User: The target is the putative ATP-dependent zinc protease domain-containing protein from a Candidatus Saccharibacteria bacterium.

Target sequence: MNSNRLILGYTEKIKIKQIDGTKISAPLVWAKVDTGAFSGVVHAENITEVGDKLEFDLFGDESLHMSISGFKTRYVRNTHGGRKKRYLADMIFEINGQEHTTKIGLDDRNKMKFDVLLGRYFIHAEQALVDTQRNIENDVEWKEMGE

Starting binder: SVVAGYLERFENAGEDYAEVFNQFLTWLDDAYPAKQAEVNAKREDLYARLDKGEINDDELAAALRQLIVEVYAEMQ

Computed backbone of the complex, before any changes:
């Protein structure tokens, strides 16, 4: 019986611990909890398939360069009816001292406010509750209305 | 069944058929990873053929639908 459900705010501070079973010493970052999206995504740059491996710079940081073999692809439509390839990997996140395993996207989110988006796949899999009052100070639009 | 549900969603998805298929693959990987690997290999071949101009978008959608149908039939 799960008597203690994970509570997620508007954002959560997370640390990525592993990607495809490979440990990484990544910094704490803010993740947006996004019930409007099914899939989550983690920002990476220079994402390139090299042979059977996927290479990328996590958070666009060359010191966090990774090469993984356990990735999957998904195809999404772009604006002009063409196709864009998106990558999916298994990751372990730490949230408030607890580790969570999920499947989540890797994509270049340049010009976005948050490097990590946690979607409904994660929220439902964890049977989490979303409390929009938690970490609400990070919601600039709401903060501006209160000022 | 869950697979029957994905088939219905796929048939009603219009332009969103690829996203429905993406969600189907994620479910399949959680439930039946060996089958997901088989289906994914066929999906990758279909997209390669699309990129080469050997099939068009309508033919891709029909072939993807057939992959869901085949999984449904195997799980009866």
């Amino acid at each position: 019986m799960n008597s203690n459900r994970l509570i997620l705010g508007y954002t959560e501070k997370i640390k990525i611990k592993q990607i495809d079973g490979t440990k990484i010493s990544a910094p704490l970052v803010w993740a947006k909890v996004d019930t409007g999206a099914f899939s989550g995504v983690v920002h990476a740059e220079n994402i390139t398939e090299v042979g059977d491996k996927l290479e990328f710079d996590l958070f666009g940081d060359e010191s966090l360069h990774m090469s993984i073999s356990g990735f999957k692809t998904r195809y999404v439509r772009n604006t002009h009816g063409g196709r864009k390839k998106r990558y999916l990997a298994d990751m372990i996140f730490e949230i408030n001292g607890q580790e969570h395993t999920t499947k989540i996207g890797l994509d270049d989110r340049n010009k976005m406010k948050f490097d990590v988006l946690l979607g409904r796949y994660f929220i439902h899999a964890e049977q989490a509750l979303v409390d929009t009052q938690r970490n609400i100070e990070n919601d600039v639009e709401w903060k501006e209305m209160g000022e | 069944s869950v697979v029957a549900g994905y088939l219905e969603r796929f048939e009603n998805a219009g332009e969103d058929y690829a996203e429905v298929f993406n969600q189907f693959l994620t479910w399949l990987d959680d439930a039946y990873p060996a089958k997901q690997a088989e289906v994914n290999a066929k999906r990758e071949d279909l997209y390669a053929r699309l990129d080469k101009g050997e099939i068009n978008d309508d033919e891709l959608a029909a072939a993807l639908r057939q992959l869901i149908v085949e999984v449904y039939a195997e799980m009866q």

Expert: All structures and binding outcomes here are computer predictions, not measurements.

User: Binder residue T26, in helix 2, hydrogen-bonds to the target's R74 and rests against its Y121. Would you keep the T26→V variant or drop it?

Expert: Drop it; predicted binding suffers. No reliable bound arrangement emerges, so the cause is uncertain, though valine lacks the hydroxyl that could bond to R74.

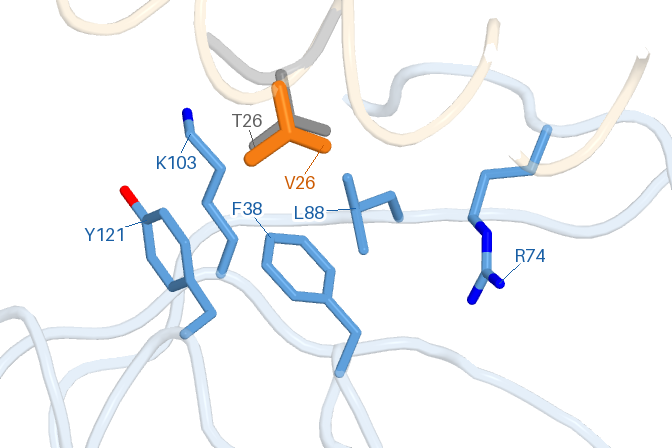
T26→V near target F38, R74 and Y121, with the old side chain gray, the new one orange and target residues blue. In every panel, a dashed line is a polar contact in that particular model; the description keeps to bonds found in a majority of the models.

User: In helix 3, R43 hydrogen-bonds to target T73, lies against Y75 and sits near the like-charged R74. How does R43→Y affect the favourability of binding?

Expert: It goes up greatly in the prediction, making this the best design so far. Y43 packs against R74 and Y75 and hydrogen-bonds to the Y75 backbone. Binder N40 gains a hydrogen bond to R74, while T26 loses its own and E44 releases T73. Replacing charge repulsion with aromatic packing probably explains the gain.

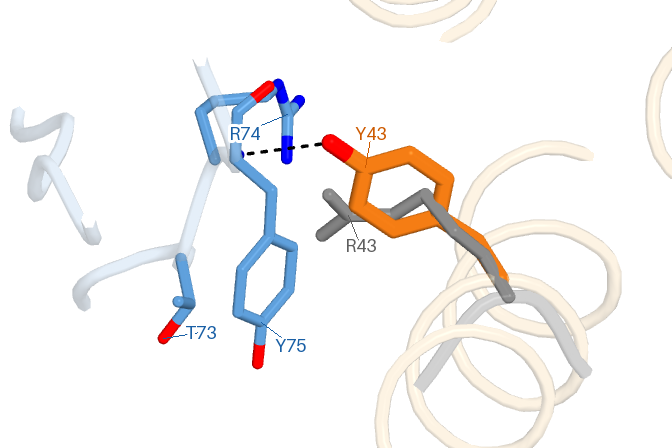
R43→Y with target T73, R74 and Y75.

User: A18, in helix 2, only grazes target Y75. How does A18→E change affinity?

Expert: It raises predicted affinity, so E18 is carried forward. The longer, acidic side chain forms a salt bridge with target R83, which likely accounts for the improvement.

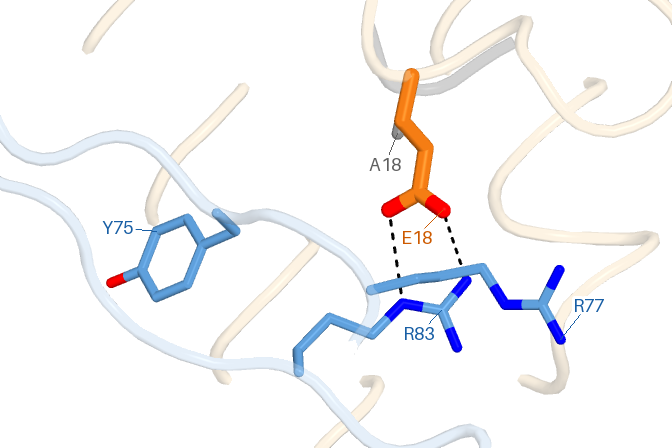
A18→E with target Y75, R77 and R83.

User: D57, in helix 4, also forms a salt bridge with R83. Does D57→Q gain or lose affinity relative to the best design so far?

Expert: It loses predicted affinity and is set aside. Q57 hydrogen-bonds to R83, but a neutral amide is probably a poorer partner for arginine. Elsewhere, E18 settles against target R77, and binder Q36 loses a hydrogen bond to target K72.

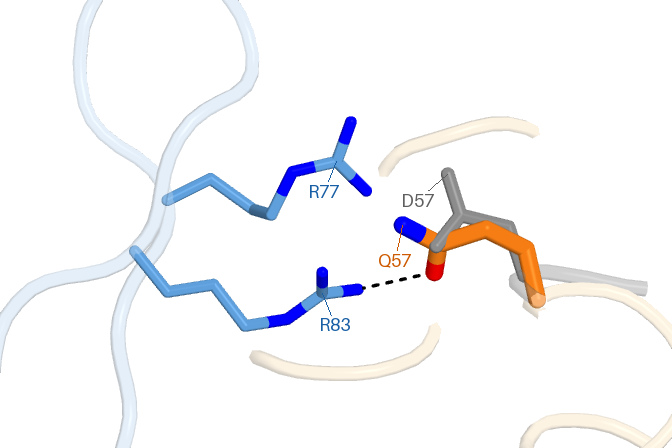
D57→Q with target R77 and R83.

User: L60, in the same helix, just brushes R83. If the L60→M variant were built, would it beat the best design so far?

Expert: Probably not; it is predicted to fall far short. M60 makes no lasting target contact, and the Q36 bond to K72 disappears. These small changes do not explain so large a drop.

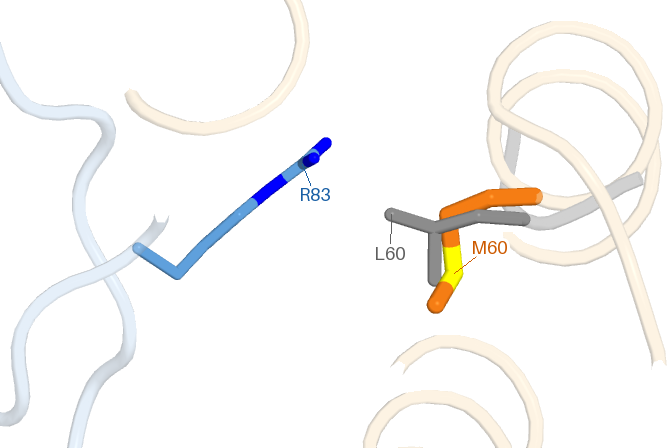
L60→M with target R83.

User: In helix 3, Y47 packs against target Y75 and R83, and L50 against R83. Would you keep Y47→L with L50→Y?

Expert: Drop the pair; predicted binding suffers badly. The binder has no dependable placement, so new contacts cannot be read. Moving the ring may spoil the fit around R83, but either substitution could be responsible.

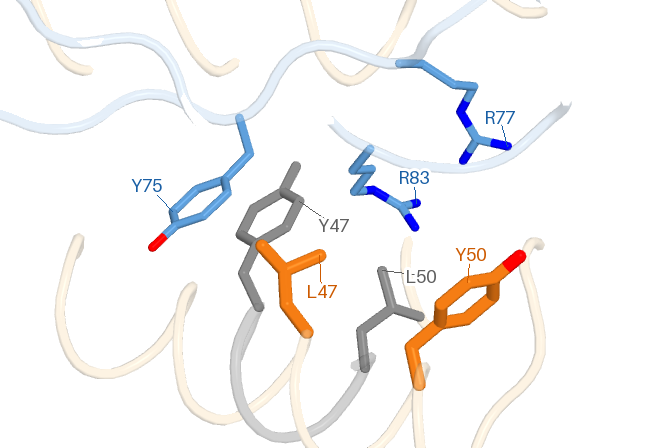
Y47→L and L50→Y with target Y75, R77 and R83.

User: Q23, in helix 2, leans on target F38, while Q36, in helix 3, hydrogen-bonds to K72. What do Q23→E and Q36→Y together do to the favourability of binding?

Expert: It is predicted to rise, and both join the best design so far. E23 keeps the F38 contact and adds a salt bridge with target R120. Y36 lies against K72 and hydrogen-bonds to R74. T26 now touches F38, although D29 packs less against target K103 and binder R9 sits near the like-charged R120. Both new side chains plausibly suit this basic surface, and their contributions cannot be separated.

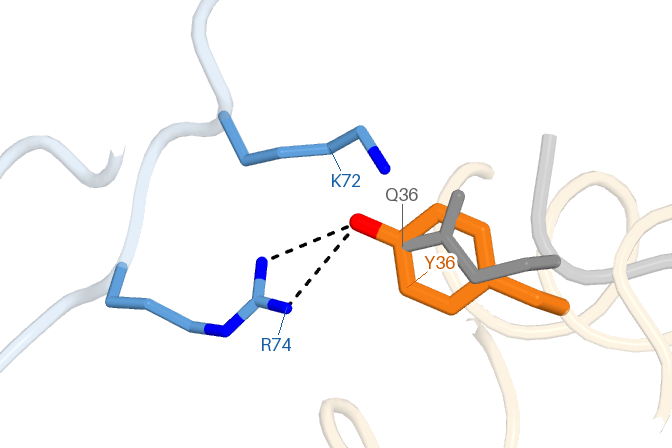
Q36→Y with target K72 and R74.

User: D30, in helix 2, forms a salt bridge with K103, and both hydrogen-bonds to and packs against Y121. How does D30→W change affinity?

Expert: It lowers predicted affinity, so D30 stays. Tryptophan retains only the packing on Y121, which suggests that bulk cannot replace the carboxylate's polar interactions.

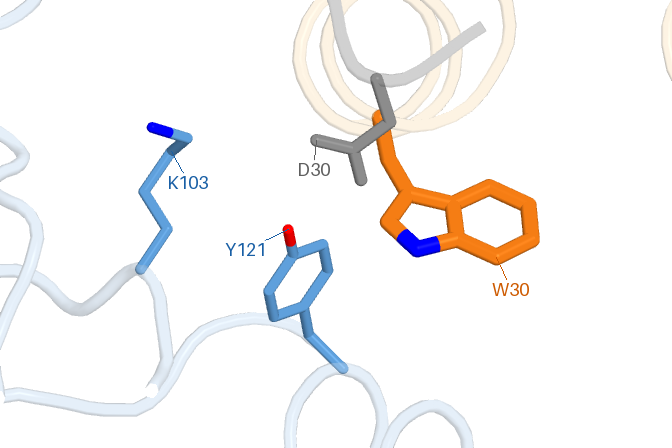
D30→W with target K103 and Y121.

User: E23 touches F38 and pairs with R120, while D29, on the same helix, forms salt bridges with K72 and K103. Does E23→K with D29→W gain or lose affinity?

Expert: It loses a great deal in the prediction. K23 still touches F38, and W29 lies against target K72, L88 and K103, but their salt bridges are gone. T26 leaves F38, and R9 moves away from R120. Removing acids that face basic residues is the likely cost, though neither substitution is isolated.

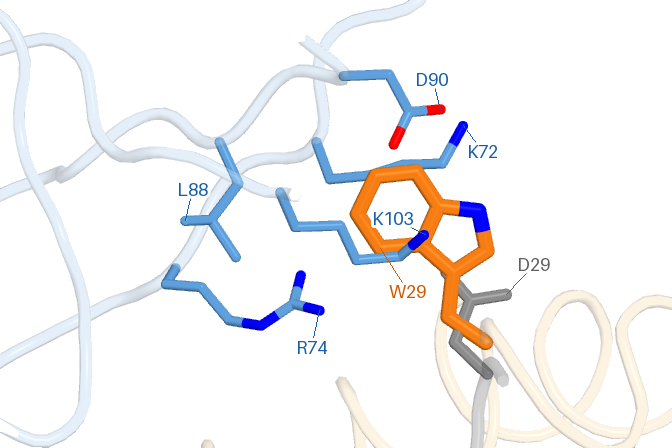
D29→W with target K72, R74, L88, D90 and K103.

User: E18 pairs with R83, and T26 now rests on F38 and Y121. Would a variant with E18→M and T26→V outdo the best design so far?

Expert: Probably not; its predicted binding is far weaker. M18 packs against Y75 instead of pairing with R83, while V26 keeps threonine's packing partners. The lost salt bridge is a plausible cause, but valine was also unfavourable alone in the starting design, so both may contribute.

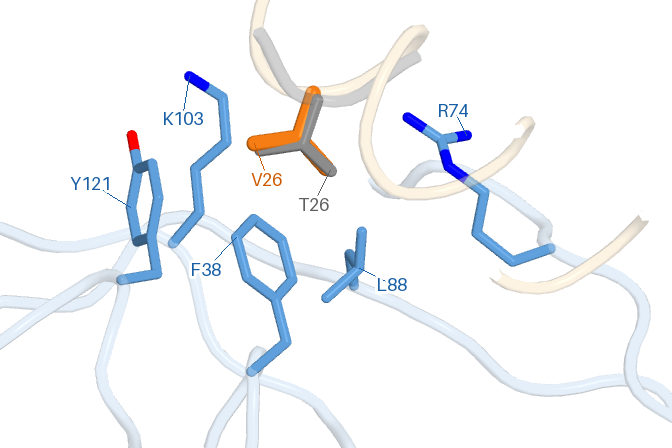
T26→V with target F38, R74, L88, K103 and Y121.

User: E44, in helix 3, now only skims target T73. Would you keep E44→L or drop it?

Expert: Either way; predicted binding hardly shifts, and E44 remains. Leucine makes only glancing contact with T73 and Y75, so this position seems peripheral.

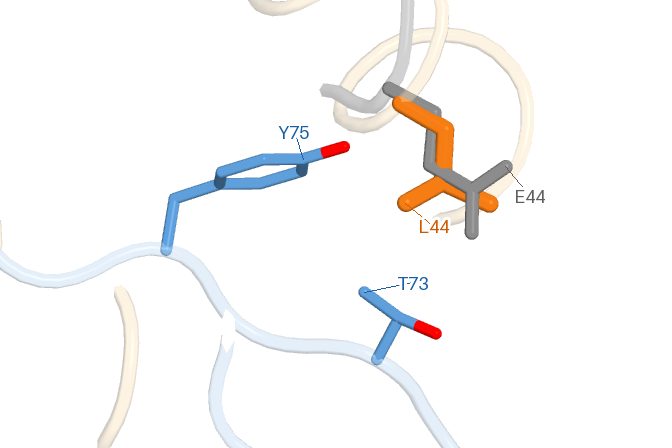
E44→L with target T73 and Y75.

User: With E44 skimming T73 and Y47 lying against Y75 and R83, how is the favourability of binding affected by E44→Q plus Y47→V?

Expert: It goes down sharply in the prediction. Q44 grazes Y75, and V47 touches Y75 but not R83. Y43 loses its R74 packing and its bond to the Y75 backbone, although T26 regains a bond to R74. Since position 44 tolerates leucine, the smaller residue at 47 is the likelier cause.

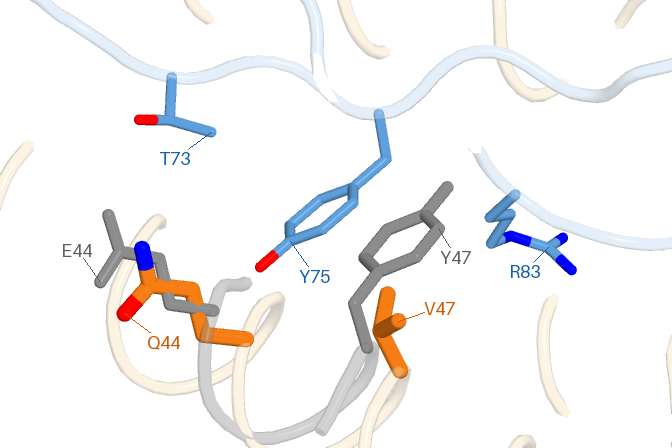
Y47→V and E44→Q with target T73, Y75 and R83.

User: T26 sits against F38 and Y121, while A61, in helix 4, has no persistent target contact. How do T26→D and A61→K change affinity?

Expert: Together they lower predicted affinity. D26 trades that packing for a salt bridge with R74 and a backbone hydrogen bond to K103, and K61 remains unengaged. D29 packs against K72 and R9 leaves R120, but the E23–R120 and D30–K103 salt bridges break. The new charge pair may cost more than it adds, though K61 could also matter.

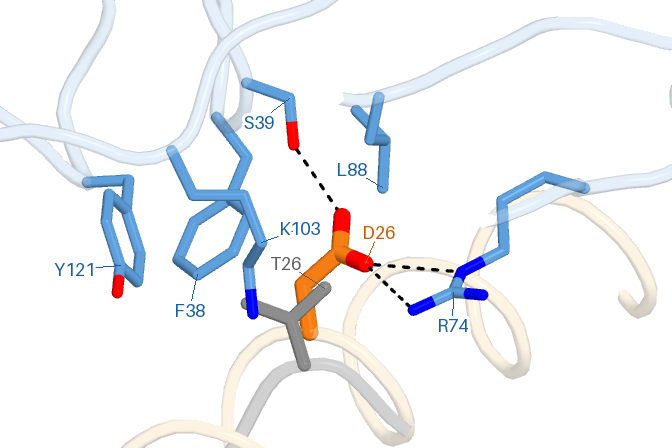
T26→D with target F38, S39, R74, L88, K103 and Y121.

User: E15, in a loop, now makes only faint contact with target R77. Does E15→Y gain or lose affinity?

Expert: Neither, as predicted binding is about the same, so E15 stays. Tyrosine's contact with R77 is equally faint, suggesting that this side chain contributes little here.

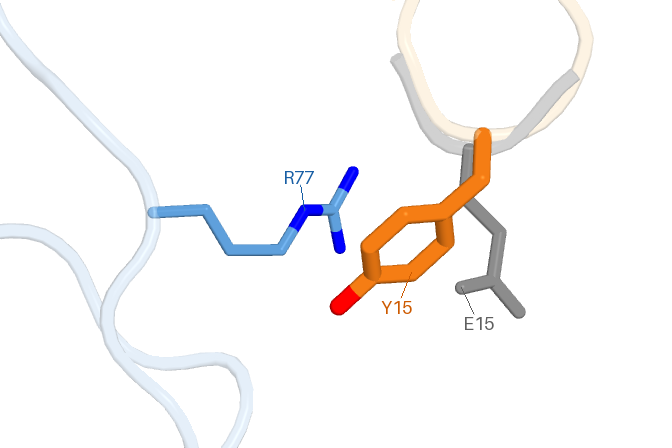
E15→Y with target R77.

User: D29 pairs with K72 and K103. If built, would D29→P bind better than the best design so far?

Expert: Probably not; it is expected to fall short. P29 has no stable target contact, and Y36 loses its hydrogen bond to R74. Removing the charge probably hurts, and proline may also distort helix 2.

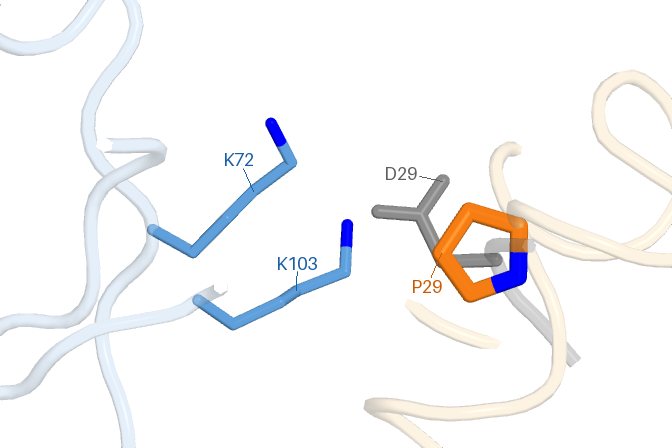
D29→P with target K72 and K103.

User: E15 brushes R77, and Y47 packs against Y75 and R83. Would you keep E15→Q with Y47→I?

Expert: Drop them; predicted binding weakens. Q15 still brushes R77, while I47 touches only Y75. Y43 again loses its R74 packing and Y75 backbone bond, despite new hydrogen bonds from binder Y17 to R83 and T26 to R74. The resemblance to the V47 variant suggests that Y47 both reaches R83 and helps seat Y43.

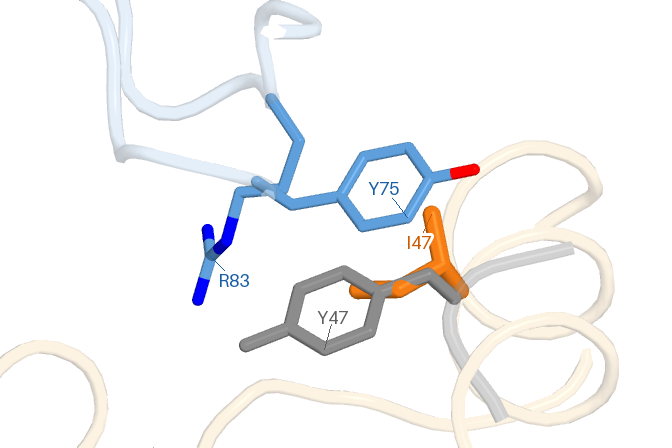
Y47→I with target Y75 and R83.

User: Which design is best overall, and what does this target want?

Expert: The best carries A18→E, Q23→E, Q36→Y and R43→Y. It is predicted to bind far better than the start, with a confidently modelled interface.

Final binder: SVVAGYLERFENAGEDYEEVFNEFLTWLDDAYPAKYAEVNAKYEDLYARLDKGEINDDELAAALRQLIVEVYAEMQ

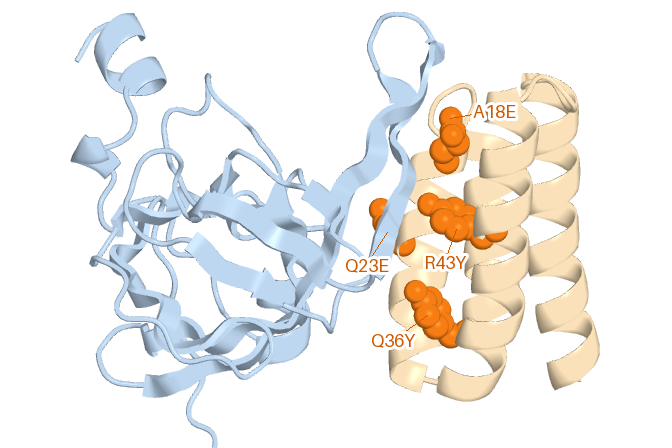
The whole final complex, with the target pale blue, the binder pale orange and the substituted side chains as orange spheres.

The predictions favor acids facing the target's basic residues: binder E18 and D57 at R83, E23 at R120, D29 at K72 and K103, and D30 at K103. They also favor tyrosines that combine packing with reach or hydrogen bonding: Y43 at R74 and Y75, Y47 at Y75 and R83, and Y36 at K72 and R74. Binder N22, L25 and L50 add contacts along the same patch, while positions 15 and 44 appear tolerant.

The predictions favor keeping threonine at 26, against F38 and Y121, and leucine at 60, for reasons that remain unclear. They disfavor arginine at 43 beside target R74, aliphatic replacements for Y47, proline at 29, and giving up established salt bridges for neutral or bulky side chains.